# Fitting a minibinder to Myroides DNA topoisomerase IV

The starting design is a 66-residue, four-helix minibinder that rests against a largely β-stranded surface of DNA topoisomerase IV from Myroides.

Target sequence, possibly a single domain: MKTKLLYFLPLFFLLISCYNQERNCANFKTGKFEFVAEINGEKKVSTFVRTENLEIETFEGKTDSAAIRWVNDCEFVLEKLNPKTMADKKPVSIKIVTTNGDECTFEYGYVGDARRERGTIKKIADL

Starting binder: DEEEEYTKKMMVEVAKEDPEFMKKFEKWLKENGLDGDLSDEELYKLMVKYSNSQDFNGPLYYILNQ

The predicted pose of the binder on its target:
Amino acid sequence: MKTKLLYFLPLFFLLISCYNQERNCANFKTGKFEFVAEINGEKKVSTFVRTENLEIETFEGKTDSAAIRWVNDCEFVLEKLNPKTMADKKPVSIKIVTTNGDECTFEYGYVGDARRERGTIKKIADL
Amino acid sequence: DEEEEYTKKMMVEVAKEDPEFMKKFEKWLKENGLDGDLSDEELYKLMVKYSNSQDFNGPLYYILNQ
């Protein structure tokens, strides 16, 4: 009895820890942000402005825009407003996974595709 | 359509705040003889045309297309 209770106690603390990590997705609904990614061993930084229904990215002196559709408080879909290619027409699903102050981790991938990537953004300003 | 007008205005405003974008875009405008006074509607259309003439994939989209 005592031994079985001790094993349940550590597992219970792990579950409480997961549930106690509150996501503050509202902080990332609007603002100015930076996305940092490593591509071919090089650090690439884009910035973007996000409003309730629009995201505008700048990267290496170029700008592009996408519509936002929120699915719930922490998940949304991006659709490019000016697609150039068939790949550009594919909607992208974004899910905020964890938040910590003005940083969040998120998962992203094309809607209907099983492939998911993970990234981090930093909020650099309010609008 | 009010949503489309807001979108165009916001894109123009954000792009104007990026000095590297504006430097390249203004050079492109001059090279194409398009450097007069432009309304926000005209600027939006030209910014889209400029962006479409460039190979633009932000890091997120680049990663997804690998």
């Amino acid at each position: 009895m005592k031994t079985k209770l001790l094993y349940f106690l550590p597992l219970f603390f792990l579950l409480i820890s997961c549930y106690n990590q509150e996501r503050n997705c509202a902080n990332f609904k609007t603002g100015k942000f930076e996305f940092v990614a490593e591509i071919n061993g090089e650090k690439k930084v884009s910035t973007f402005v996000r409003t309730e229904n629009l995201e505008i990215e700048t990267f290496e002196g170029k700008t592009d825009s996408a519509a936002i559709r929120w699915v719930n408080d922490c998940e949304f879909v991006l659709e490019k407003l000016n697609p150039k290619t068939m790949a550009d027409k594919k909607p992208v699903s974004i899910k905020i996974v964890t938040t910590n102050g003005d940083e969040c981790t998120f998962e992203y991938g094309y809607v209907g595709d099983a492939r998911r990537e993970r990234g981090t953004i930093k909020k650099i300003a309010d609008l | 359509d009010e949503e489309e007008e807001y979108t165009k205005k916001m894109m123009v405003e954000v792009a104007k705040e990026d000095p590297e974008f504006m430097k390249k875009f203004e050079k492109w405008l001059k090279e194409n003889g398009l450097d007069g006074d432009l309304s926000d509607e005209e600027l939006y259309k030209l910014m889209v045309k400029y962006s479409n003439s460039q190979d633009f994939n932000g890091p997120l989209y680049y990663i997804l297309n690998q």

Helix 1 lies across target L54 and I56, while helices 2 and 3 meet the stretch from target E60 to T63. Helix 4 sets P59, L60 and L64 against a hydrophobic patch that includes target F35, V92 and Y108. All structures and binding effects here are computed predictions, not measurements.

## L64→Y

Problem: With L64→Y as the only change, would predicted binding stay the same?

Solution: No, it decreases. In helix 4, leucine touches target V92, Y108, G109 and Y110, and its backbone hydrogen-bonds to target R115. Tyrosine reaches target L78 and I94 but gives up G109, Y110 and that bond, suggesting the larger ring cannot sit where leucine does.

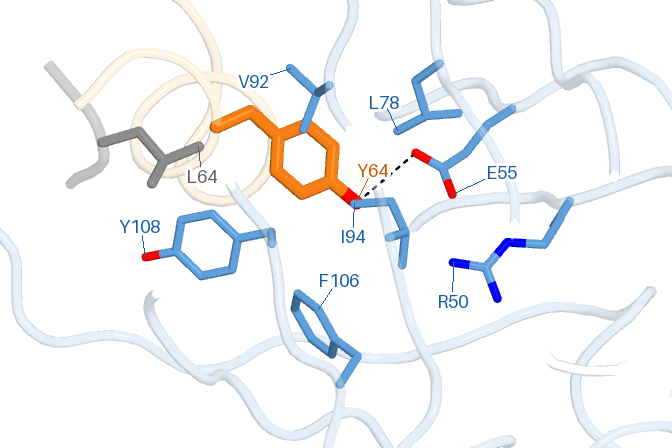
L64→Y near target L78, V92 and Y108 (blue), with the old side chain (gray) overlaid on the pose of the new (orange). Dashes in these pictures mark polar contacts in a single prediction; the description keeps to bonds found in a majority of the models.

## L64→E

Problem: Does the L64→E mutant lose or gain affinity?

Solution: It is predicted to lose a great deal. The mutant cannot be placed reliably, so its contacts are unknown. Burying a carboxylate in leucine's place beside target V92 and Y108 is probably costly.

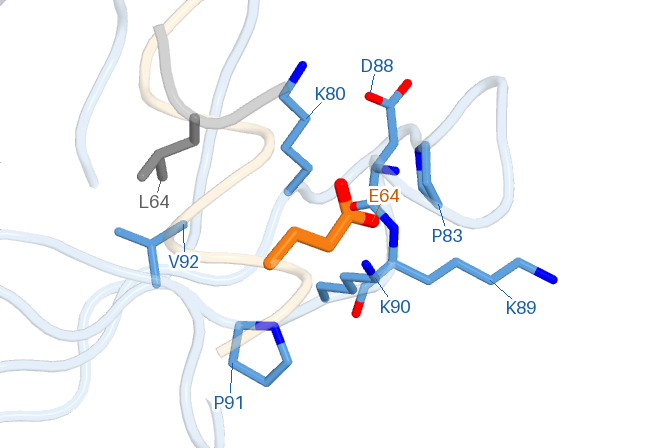
L64→E laid onto the earlier design's pose, near target K80, K90 and V92.

## D18→E and L64→D

Problem: Do D18→E and L64→D make the binder stickier?

Solution: No, it is modelled as far less sticky. Binder D18, in a loop, originally hydrogen-bonds to target T58, but no dependable structure shows what either replacement does. Another acid at position 64 is the likely culprit, although D18→E may contribute.

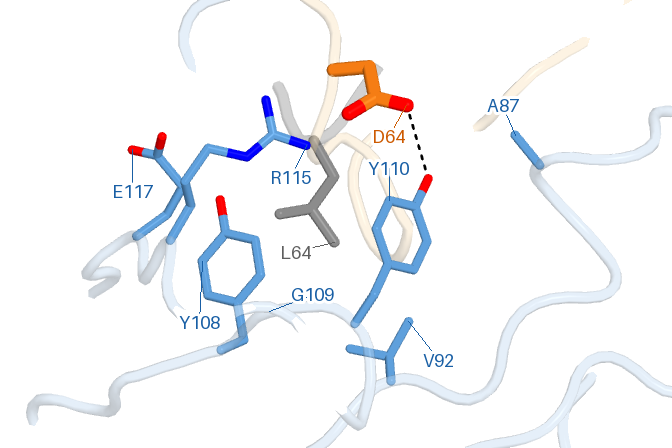
L64→D with target V92, Y108, Y110 and R115.

## L60→Y

Problem: True or false: L60→Y boosts affinity.

Solution: False; predicted affinity goes down. This helix 4 leucine nestles among target F35, F106 and Y108. Tyrosine keeps those partners and adds target L78 and I94, so its bulk or polar hydroxyl may cost more than the added contact returns.

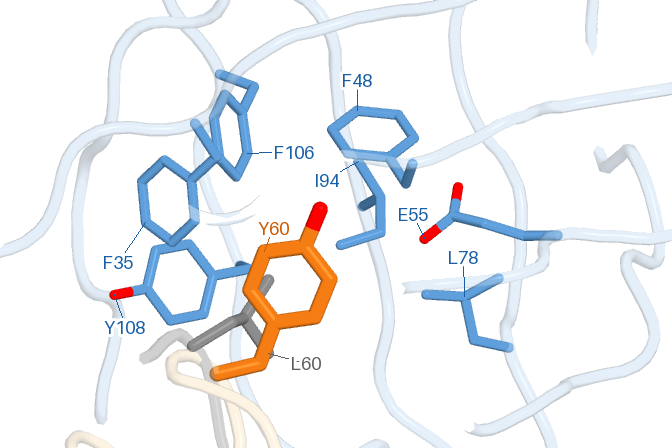
L60→Y among target F35, L78, F106 and Y108.

## M11→F and S51→N

Problem: If only M11→F and S51→N change, does binding hold steady?

Solution: No, it is predicted to increase, and this mutant becomes the working design. In helix 1, methionine touches target T63, whereas phenylalanine also covers D64 and S65. In helix 3, asparagine keeps serine's hydrogen bond to the target T63 backbone and adds packing there. Either substitution could supply the gain.

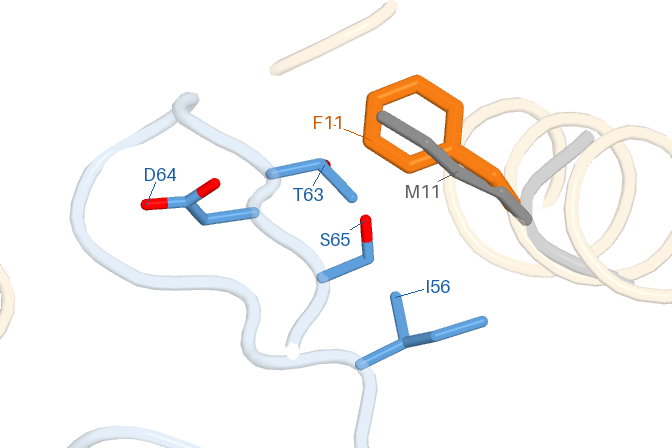
M11→F beside target I56, T63, D64 and S65.

## P59→E

Problem: Does P59→E raise or lower affinity relative to the working design?

Solution: Computed affinity falls sharply. Glutamate keeps the helix 4 proline's contacts with target F35, S46 and F59 and adds hydrogen bonds, but brings its negative charge near target E57. Farther along, binder bonds to target N40 and R115 disappear. Repulsion and lost rigidity may both matter.

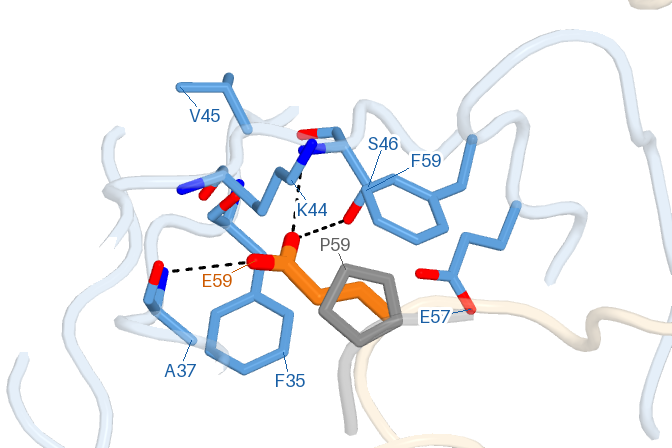
P59→E near target F35, S46, E57 and F59.

## N52→L and P59→G

Problem: Is the binder stickier with N52→L and P59→G?

Solution: No, it is predicted to be much less sticky. In helix 3, leucine retains asparagine's backbone bond to target K84 and adds packing. Glycine bonds to target E57 through its backbone but loses proline's contacts with target F35, S46 and F59, making it the likelier cause.

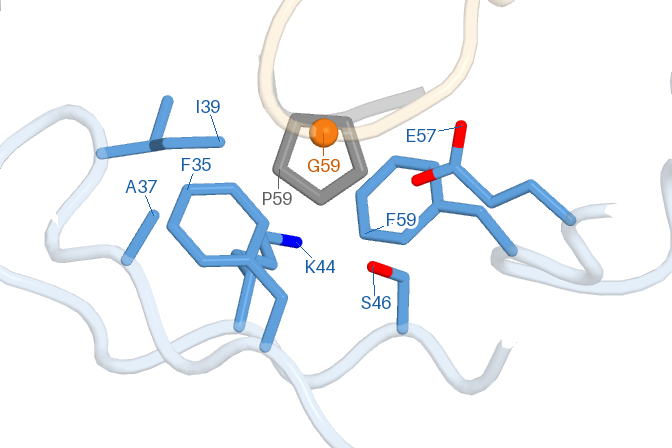
P59→G with target F35, S46, E57 and F59.

## N52→L and L60→Y

Problem: True or false: pairing N52→L with L60→Y strengthens binding.

Solution: False; modelled affinity drops steeply. Binder L52 gains packing against target N82 and K84, and Y60 adds target L78 to leucine's aromatic partners. These contacts do not explain the drop. L60→Y already fares poorly alone, but N52→L may share the blame.

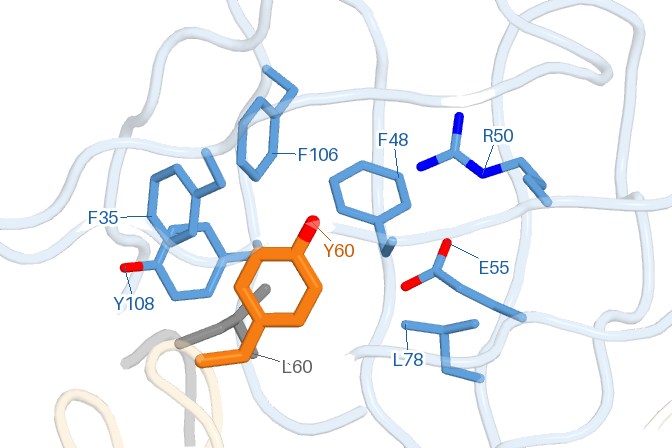
L60→Y surrounded by target F35, L78, F106 and Y108.

## D55→Q

Problem: Would binding be unchanged by D55→Q alone?

Solution: No, it is expected to decrease. This loop residue merely grazes the target, at K84 before and K62 after, which explains little. Elsewhere, binder Y62 loses its hydrogen bond to target N40, so the effect may be indirect.

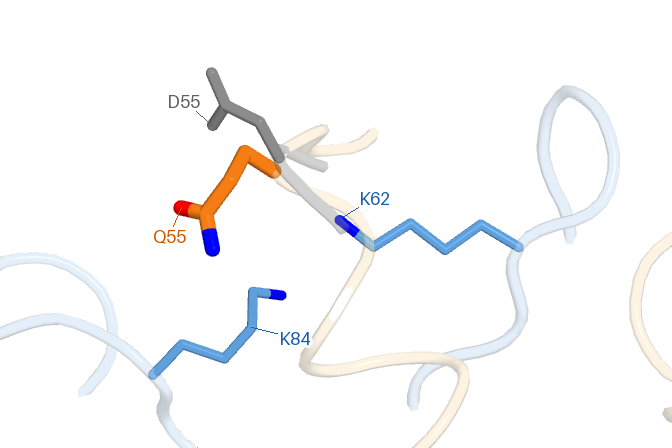
D55→Q near target K62 and K84.

## M10→L and F21→Q

Problem: Does a mutant with M10→L and F21→Q lose or gain affinity?

Solution: It gains predicted affinity, and both substitutions join the working design. Position 10, in helix 1, shifts from target L54 to I56. In helix 2, glutamine keeps phenylalanine's contacts with target G61 and K62 and replaces packing against T63 with hydrogen bonds. An amide plausibly suits this polar stretch, though the pair cannot settle the credit.

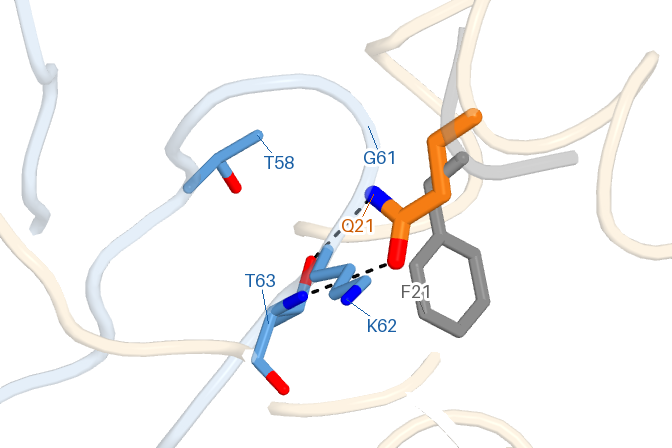
F21→Q beside target T58, G61, K62 and T63.

## N52→Q and I63→D

Problem: Do N52→Q and I63→D give a stickier binder?

Solution: No, a less sticky one is predicted. Binder Q52 adds a hydrogen bond to the target N82 backbone and packing against K84. In helix 4, aspartate trades isoleucine's contacts with target I39 and E117 for packing and a hydrogen bond at target Y108. Losing nonpolar cover over I39 may outweigh those additions.

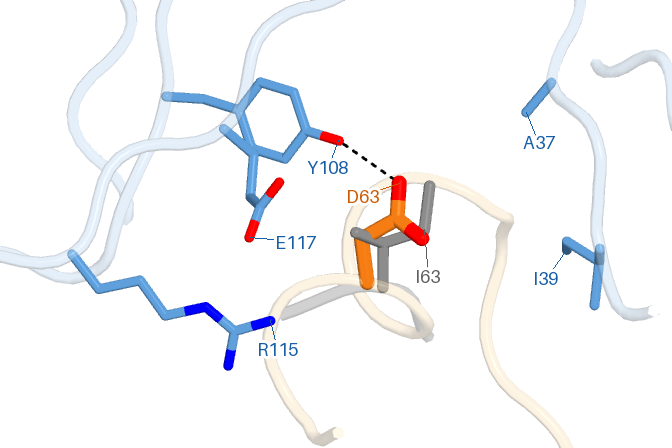
I63→D among target I39, Y108, R115 and E117.

## L10→M and F56→Y

Problem: True or false: L10→M with F56→Y improves affinity.

Solution: False; computed affinity stays about level, and neither is kept. Methionine touches target L54 as well as I56. In the loop before helix 4, tyrosine retains phenylalanine's contacts with target F59 and K62 and adds hydrogen bonds to the nearby target backbone, perhaps only replacing bonds to water.

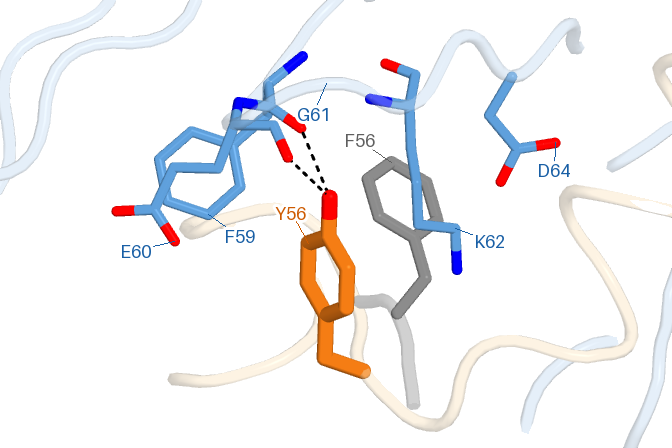
F56→Y beside target F59, E60 and K62.

## F11→M

Problem: If F11→M is the only difference from the working design, does binding remain the same?

Solution: No, predicted binding increases greatly, and the reversion is kept. Both side chains touch target I56, T63, D64 and S65, so local contacts offer no explanation. Flexible methionine may let the binder settle differently: Y6 now meets target L54, while D18 and Q21 gain hydrogen bonds to target T58 and the V45 backbone, respectively. This hints that S51→N drove the earlier paired gain, though the surrounding sequence has since changed.

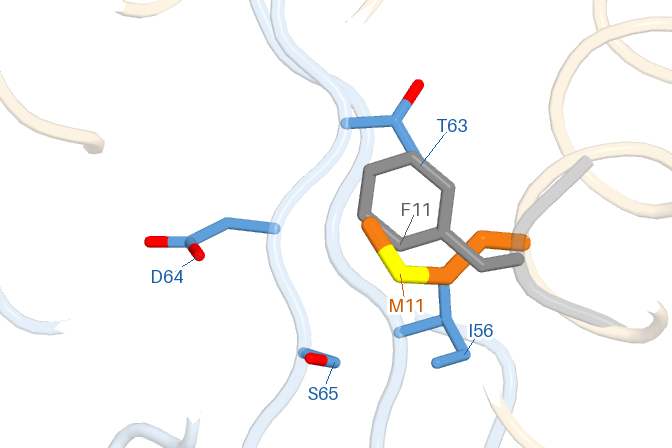
F11→M against target I56, T63, D64 and S65.

## Q21→F

Problem: Is affinity lost or gained with Q21→F?

Solution: A loss is predicted. Glutamine now hydrogen-bonds to the backbones of target V45 and E60 and rests against T47 and T58. Phenylalanine simply packs against target G61 and T63, and binder M11 loses contacts too. This supports a role for the amide.

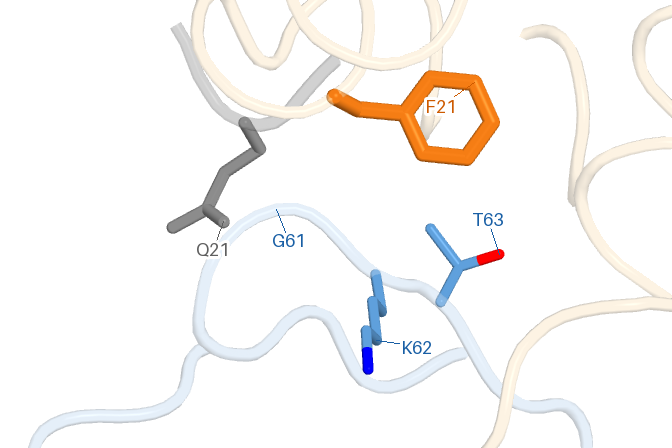
Q21→F near target G61, K62 and T63, with the old binder laid onto the new pose.

## P59→M

Problem: Does P59→M make the binder cling more tightly?

Solution: No, its modelled grip is far weaker. Methionine keeps proline's partners and also reaches target V36, A37, K44 and V45, while binder D18 loses its bond to target T58. With glutamate and glycine mutants also faring badly, proline's compact, rigid ring probably matters more than contact area.

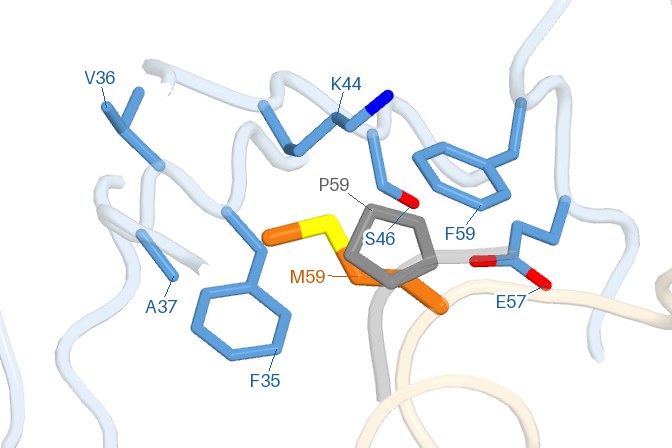
P59→M among target F35, A37, K44, S46 and F59.

## F56→Y

Problem: True or false: F56→Y alone raises affinity.

Solution: False; predicted affinity is about the same, so phenylalanine stays. Both rings lie against target F59, E60 and K62. Tyrosine's extra hydrogen bond to the target E60 backbone brings no evident benefit, suggesting that the ring does the work.

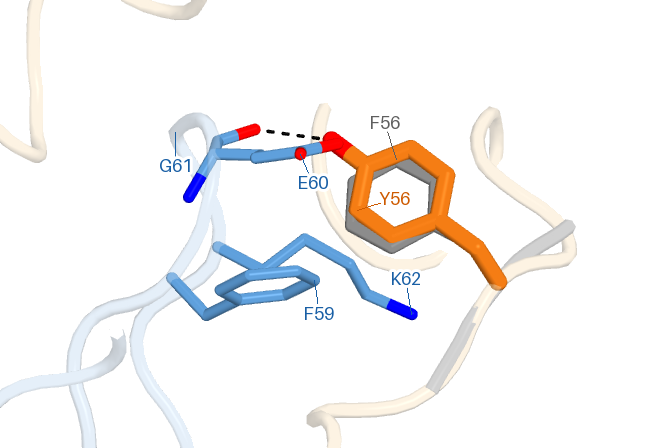
F56→Y with target F59, E60, G61 and K62.

## What this target wants

The best design carries M10→L, F21→Q and S51→N. Its interface is confidently modelled, and it is predicted to bind far better than the start.

Final binder: DEEEEYTKKLMVEVAKEDPEQMKKFEKWLKENGLDGDLSDEELYKLMVKYNNSQDFNGPLYYILNQ

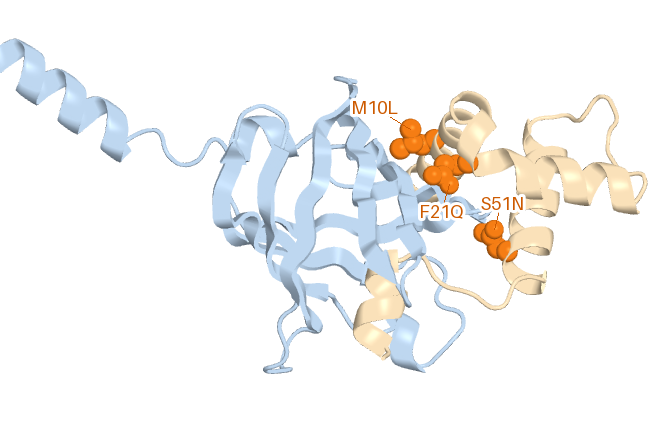
The final complex, with the target pale blue, the binder pale orange and the side chains from M10→L, F21→Q and S51→N as orange spheres.

The predictions favor a closely fitted hydrophobic helix 4: proline at 59 against target F35 and F59, leucines at 60 and 64 around target Y108, and probably isoleucine at 63 over target I39.

Along target I56 to S65, they favor methionine over phenylalanine at binder position 11 and a backbone-bonding glutamine at 21. Asparagine at 51 looks helpful but is never tested alone. Position 56 accepts phenylalanine or tyrosine, and position 10 appears to tolerate leucine or methionine.

They argue against replacing binder P59, enlarging L60 or L64 to tyrosine, putting acids at 64 or probably 63, and changing D55 to glutamine. On this surface, extra contacts alone are a poor guide to predicted affinity.